The target is a regulatory protein from Endozoicomonas montiporae.

Target sequence: MKNNRITEAIEMLGLQKLATVCGVTYQAVKKWEKRGRLPRTEWTGETSYATQIEKATDGRISRKQLISTPSAE

Starting binder: QNHGRPFSAAETEEIADDAFVDFVQRNQALFEADPKLYRKLIRFFKRLRRRVVRERGYTAEEALRAFMDREMRAFVEEELSQ

Modelled complex:
């Protein structure tokens, strides 16, 4: 079983739209999917991809489902 | 997997980043309770990441991951002892 929330987001939005929403290449999104997680920059607080995905899916995939990071603020 | 060849810079970065995320997840309650400590760890990790990429001597993923884990654990233990 290799389903993850990144795969689910790709199925809902499409690969190109997900990449556009996050401001990244589709190759970056495919890497996220392969690893089953968002990149290190999300964990350090440098990026907010999980928030962008939650918004684009109208909350169908929540930020919390995509990543649980400690607050860096 | 690398058959005795050092990982490329990109491969080293990926392994180091995986080690960082794993370390944070294993210690999530600590960093949630102490955001200042977490910010210090992030700064330390960024320096450690640059060091291992510059040196690029690793040929085994498990060795690099173990090194990253030991360094981050030692850093956190030192900070908590202050």
């Amino acid at each position: 079983m290799k389903n993850n929330r990144i795969t689910e987001a790709i199925e809902m939005l499409g690969l190109q739209k997900l990449a556009t929403v996050c401001g990244v290449t589709y190759q970056a999104v495919k890497k996220w999917e392969k690893r089953g997680r968002l990149p290190r920059t999300e964990w350090t607080g440098e990026t907010s991809y999980a928030t962008q995905i939650e918004k684009a899916t109208d909350g169908r995939i929540s930020r919390k489902q995509l990543i649980s990071t400690p607050s860096a603020e | 997997q690398n058959h005795g060849r050092p990982f490329s810079a990109a491969e080293t970065e990926e392994i180091a980043d995986d080690a960082f995320v794993d370390f944070v997840q294993r210690n999530q309650a600590l960093f949630e309770a102490d955001p200042k400590l977490y910010r210090k760890l992030i700064r330390f990790f960024k320096r450690l990441r640059r060091r291992v990429v510059r040196e690029r001597g690793y040929t085994a993923e498990e060795a690099l991951r173990a090194f990253m884990d030991r360094e981050m654990r030692a850093f956190v233990e030192e900070e908590l002892s202050q």

All structures and effects described here are computed predictions, and none has been confirmed by experiment.

What happens when the binder takes D18->E in helix 1 and Y38->A in helix 2? The starting binder, which is the first working design, has no reliable placement on the target, so neither old residue has contacts that can be assigned.

Result: Predicted binding is weaker, and the mutant's placement is also uncertain. E18 keeps the negative charge on a longer side chain, while A38 gives up an aromatic ring and a hydroxyl group. Either edit could be responsible.

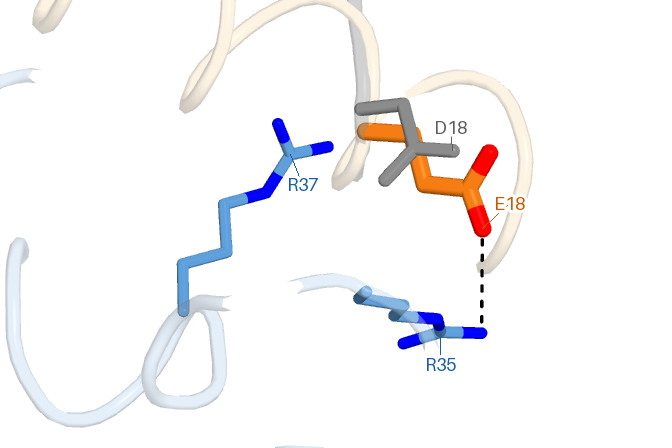
The binder edit D18->E near target R35 and R37, with the old side chain gray, the new one orange and target residues blue. In every panel, a dashed line is a polar contact in that particular model; the discussion ignores those that don't recur across predictions.

How does I42->L fare, in the binder's helix 2? I42 has no established partner on the target.

Result: The mutant comes out behind in the prediction and gains no dependable contacts. The two side chains match in size and are both hydrophobic, so the position of the branch may matter.

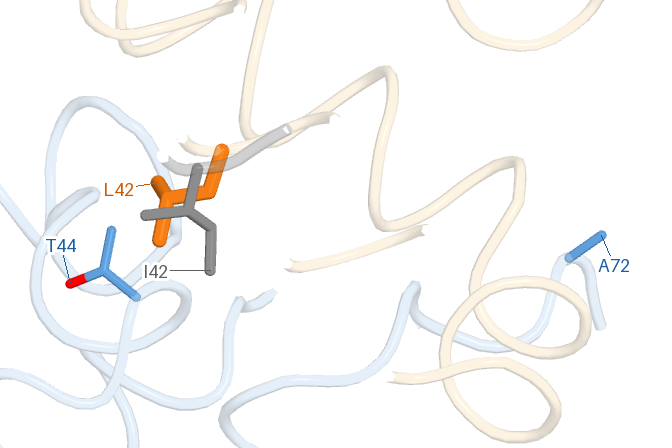
Binder I42->L beside target T44 and A72.

What is the effect of Y38->H with R49->K? Both binder residues lie in helix 2, with their contacts unresolved.

Result: The pair is predicted to be harmful, and the binding geometry stays unclear. H38 has a smaller, more polar ring, and K49 keeps the positive charge. Both mutants that remove Y38 lose ground, though each carries a second edit.

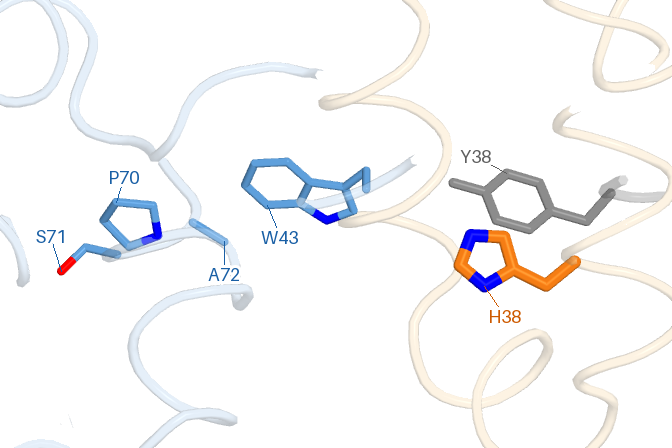
Binder Y38->H with target W43, P70, S71 and A72.

Does D18->Y help or hurt? It puts an aromatic ring in place of a helix 1 acid whose target partners are undefined.

Result: It is predicted to destabilize the complex, and no trustworthy pose emerges. Together with the E18 mutant, this suggests that a short acidic side chain suits the position.

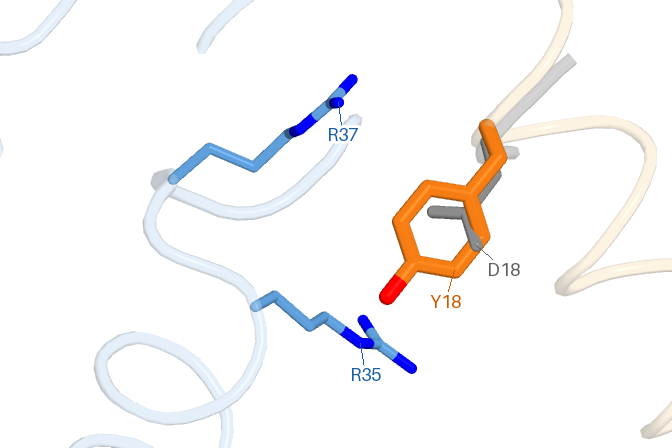
Binder D18->Y next to target R35 and R37.

What follows from V21->A in helix 1, where the binder's valine has no assignable contacts?

Result: Predicted binding weakens, with the pose still unsettled. Removing two methyl groups may cost useful hydrophobic surface.

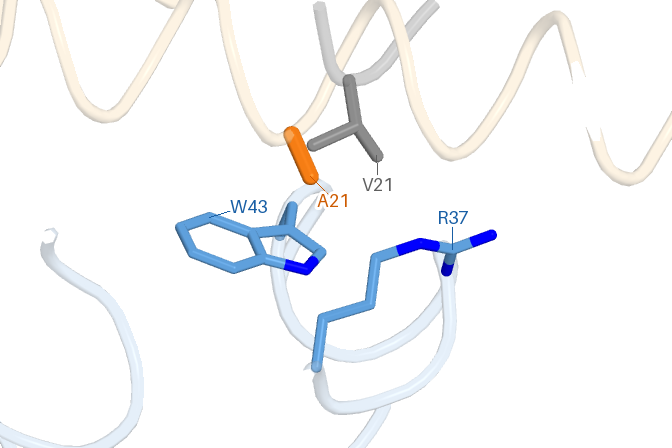
Binder V21->A alongside target R37 and W43.

How does the binder respond to F20->W in helix 1 plus P35->K in helix 2? What either old residue touches is uncertain.

Result: This mutant trails the working design in the prediction and cannot be placed reliably. One edit enlarges a ring and the other trades a rigid residue for a flexible, charged one, but no contacts show which matters.

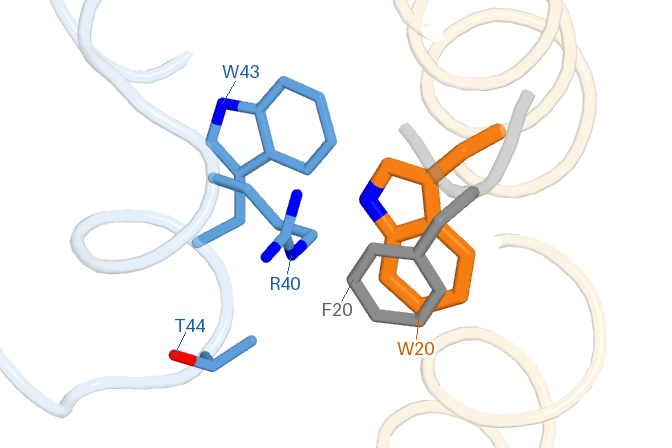
Binder F20->W with target R40, W43 and T44.

What do D17->W in helix 1 and R39->L in helix 2 do together? Both binder residues are charged, and neither has a defined target partner.

Result: They are predicted to be harmful, and the interface remains undefined. Swapping two charges for hydrophobic groups may remove useful electrostatic attraction or leave oily surface exposed.

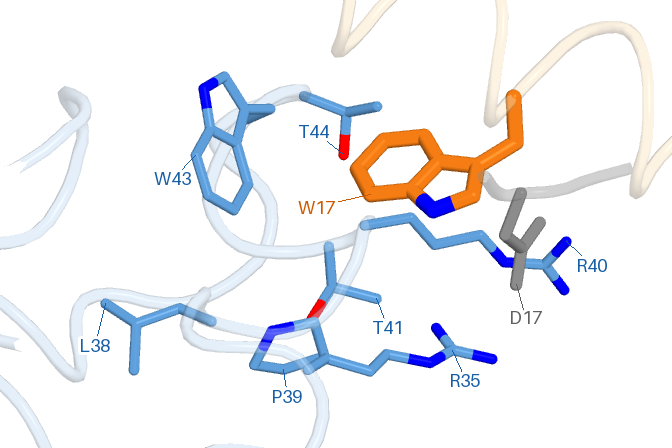
Binder D17->W among target residues including R35, R40, W43 and T44.

What if D17->W is paired with F31->Y instead? Both binder positions are in helix 1, again without established contacts.

Result: Predicted binding is weaker here too, with no dependable pose. Y31 adds only a hydroxyl group, so suspicion falls on the shared D17->W edit, although neither mutant isolates it.

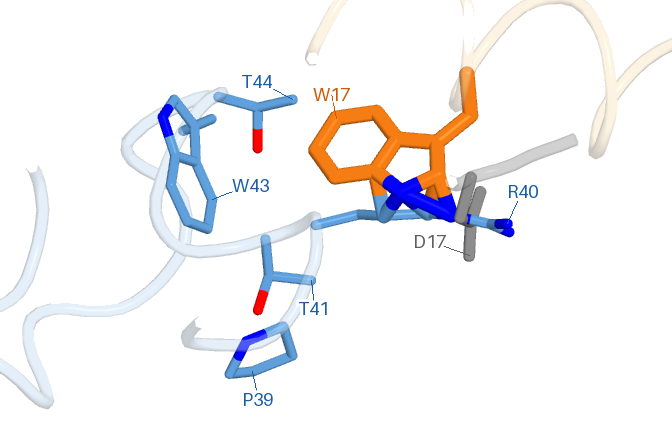
Binder D17->W near target P39, R40, T41, W43 and T44.

Where do E14->R and E32->L leave the binder? These helix 1 acids have no contacts that can be trusted.

Result: The mutant falls behind in the prediction, its placement still doubtful. The edits make the binder more positive overall, which may be unfavorable, but there are no contacts to confirm that.

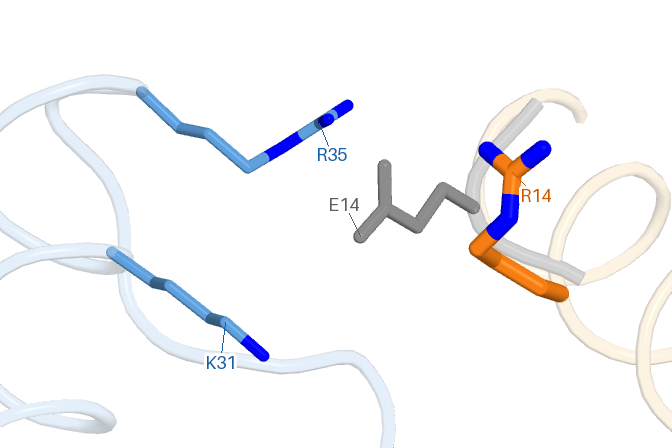
Binder E14->R with target K31 and R35.

What does F20->S do? A small polar side chain replaces a helix 1 ring whose position against the target is unresolved.

Result: The edit is predicted to destabilize the complex, and the pose stays uncertain. The ring may be needed for packing, either within the binder or against the target.

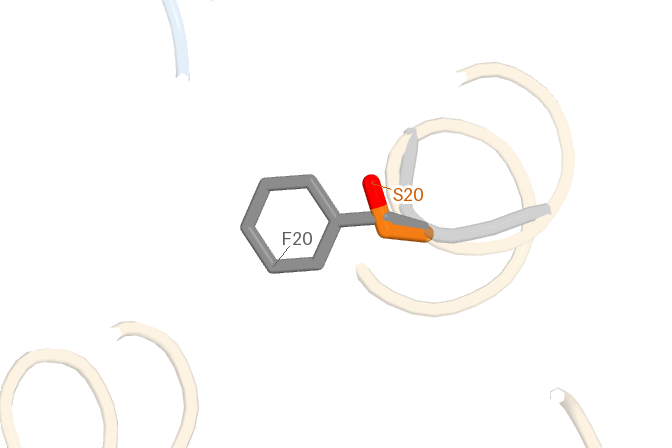
Binder F20->S, with the old binder overlaid on the new pose and no target residue near enough to draw.

How does Q25->L compare with the working design, which is still the starting binder? Q25 is a polar helix 1 residue with no assignable contacts.

Result: Predicted binding is much stronger, and this mutant becomes the working design. The binder now has a well-defined pose, with L25 resting against T69 in a target loop. A hydrophobic side chain is easier to bury than an amide, so it probably helps seat helix 1.

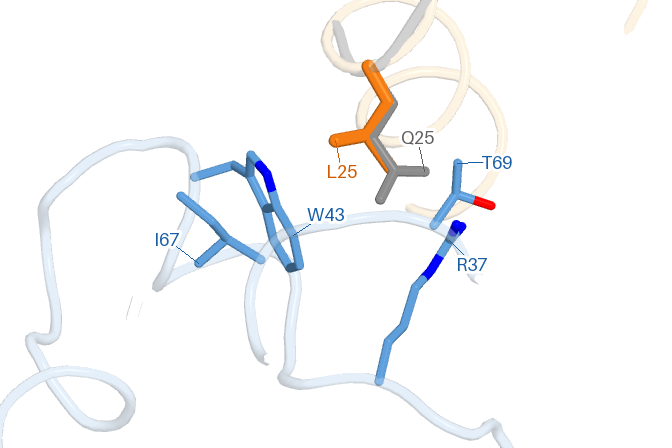
Binder Q25->L near target R37, W43, I67 and T69, with the old binder overlaid on the new pose.

What comes of D17->Y? In the working design, this helix 1 aspartate lies against target R40 and forms a salt bridge with it.

Result: The edit is predicted to be very harmful, and the binder loses its well-defined pose. Tyrosine cannot supply the negative charge that pairs with target R40, which is the likely reason. Both D17->W mutants also lack that charge.

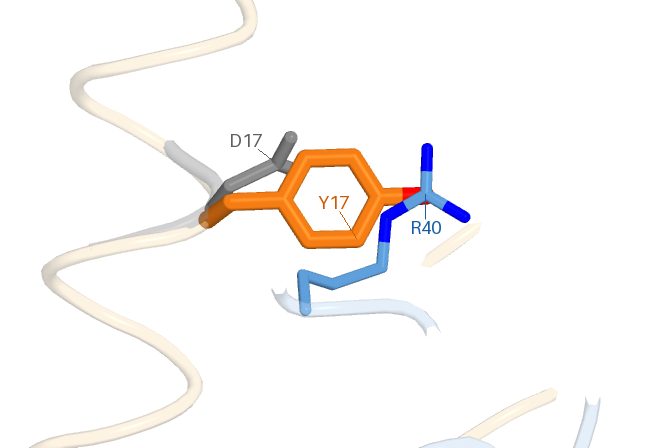
Binder D17->Y beside target R40, with the mutant overlaid on the working design's pose.

What happens with F45->D and R49->Y in helix 2? Binder F45 presses against target R40, while binder R49 holds a positive charge close to that same arginine.

Result: The mutant comes out far behind in the prediction. D45 gains a salt bridge to target R40 and Y49 only grazes it, while binder D18 loses its backbone hydrogen bond with target R37. Better charge matching apparently fails to repay the lost packing and hydrogen bond, though the two edits cannot be judged separately.

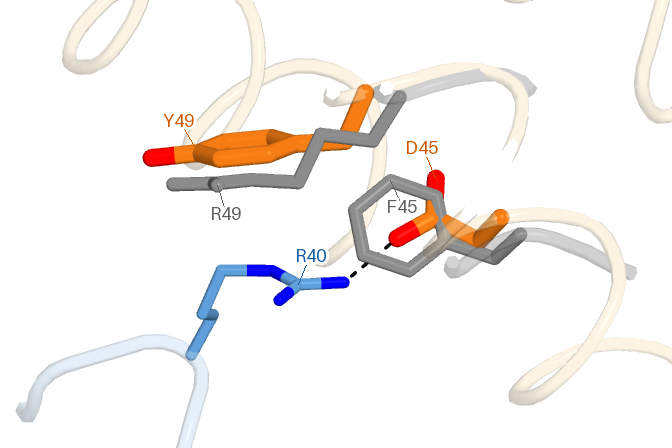
Binder F45->D and R49->Y around target R40.

How do V21->L and L25->W fare in helix 1? Binder V21 nestles against target R37, R40 and W43, and binder L25 touches target T69.

Result: They are predicted to destabilize the complex greatly, leaving no reliable pose. Both edits add bulk where the binder already meets the target, so one or both may crowd the interface.

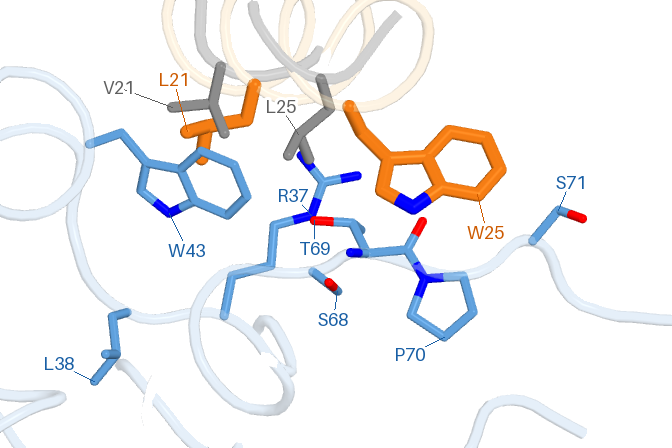
Binder V21->L and L25->W among target residues including R37, W43, S68 and T69.

What is the effect of K36->R with K46->F in helix 2? Binder K36 makes no consistent contact with the target, and binder K46 forms a salt bridge with target E46.

Result: Predicted binding is far stronger, and both edits join L25 in the working design. F46 gives up the salt bridge and lies against target R40 and T44, while R36 still has no lasting contact. The ring probably supplies the gain by covering the nonpolar parts of those side chains, which can be worth more than an exposed charge pair. It is not tested alone, however.

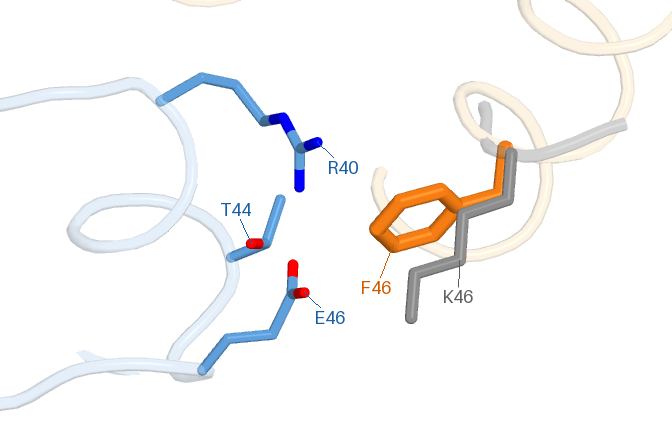
Binder K46->F with target R40, T44 and E46.

Do V21->I in helix 1 and E71->Q in helix 3 help or hurt? Binder V21 sits against target R37, R40 and W43, whereas binder E71 has no regular target partner.

Result: Predicted binding is much weaker, so neither edit is kept. I21 touches the same target residues and Q71 makes no consistent contact, but binder D22 loses its salt bridge to target R35. The extra carbon may nudge helix 1 out of place, although E71->Q could contribute. A close fit for valine would also account for the A21 and L21 mutants.

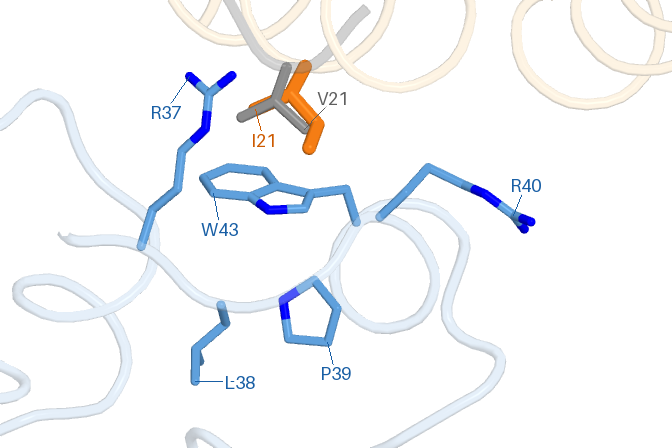
Binder V21->I near target R37, L38, P39, R40 and W43.

The best design overall carries Q25->L, K36->R and K46->F. It comes out far ahead of the starting binder in the prediction and has a confidently modelled interface.

Final binder: QNHGRPFSAAETEEIADDAFVDFVLRNQALFEADPRLYRKLIRFFFRLRRRVVRERGYTAEEALRAFMDREMRAFVEEELSQ

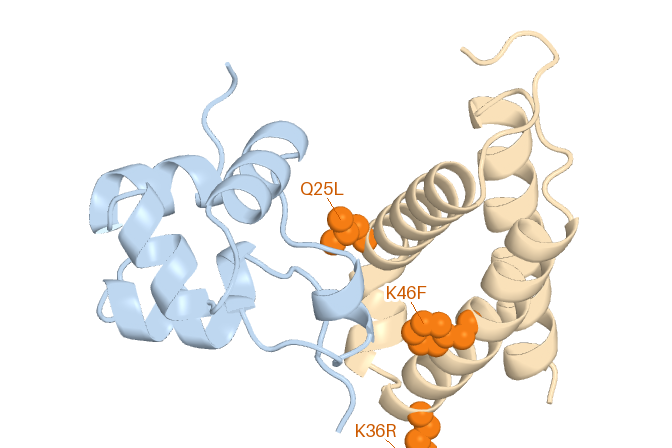
The whole final complex, with the target pale blue, the binder pale orange and side chains that differ from the start as orange spheres.

The predictions favor a binder that meets this target's arginines with both acids and hydrophobic packing. In helix 1, short acidic side chains make the salt bridges: D17 pairs with target R40, and D18 and D22 with target R35 and R37. Nearby, binder F20 lays a ring against target R40 and T44, and the compact V21 fits against target R37, R40 and W43. Binder position 25 favors a medium hydrophobic side chain. In the final design, L25 contacts target W43 and S68, and binder Q28 also meets S68.

In helix 2, the predictions favor aromatic rings at binder F45 and F46, both against target R40, with F46 and I42 covering target T44. Binder Y38 hydrogen bonds to the backbone of target W43. Binder R49 remains near the like charge of target R40, and neither mutant that replaces it shows its individual effect.

The predictions argue against replacing the acids at binder positions 17 and 18, shrinking F20 or V21, or changing the branching of I42. Paired edits also caution against removing Y38, adding bulk at 21 and 25, or giving up the ring at 45 for a salt bridge.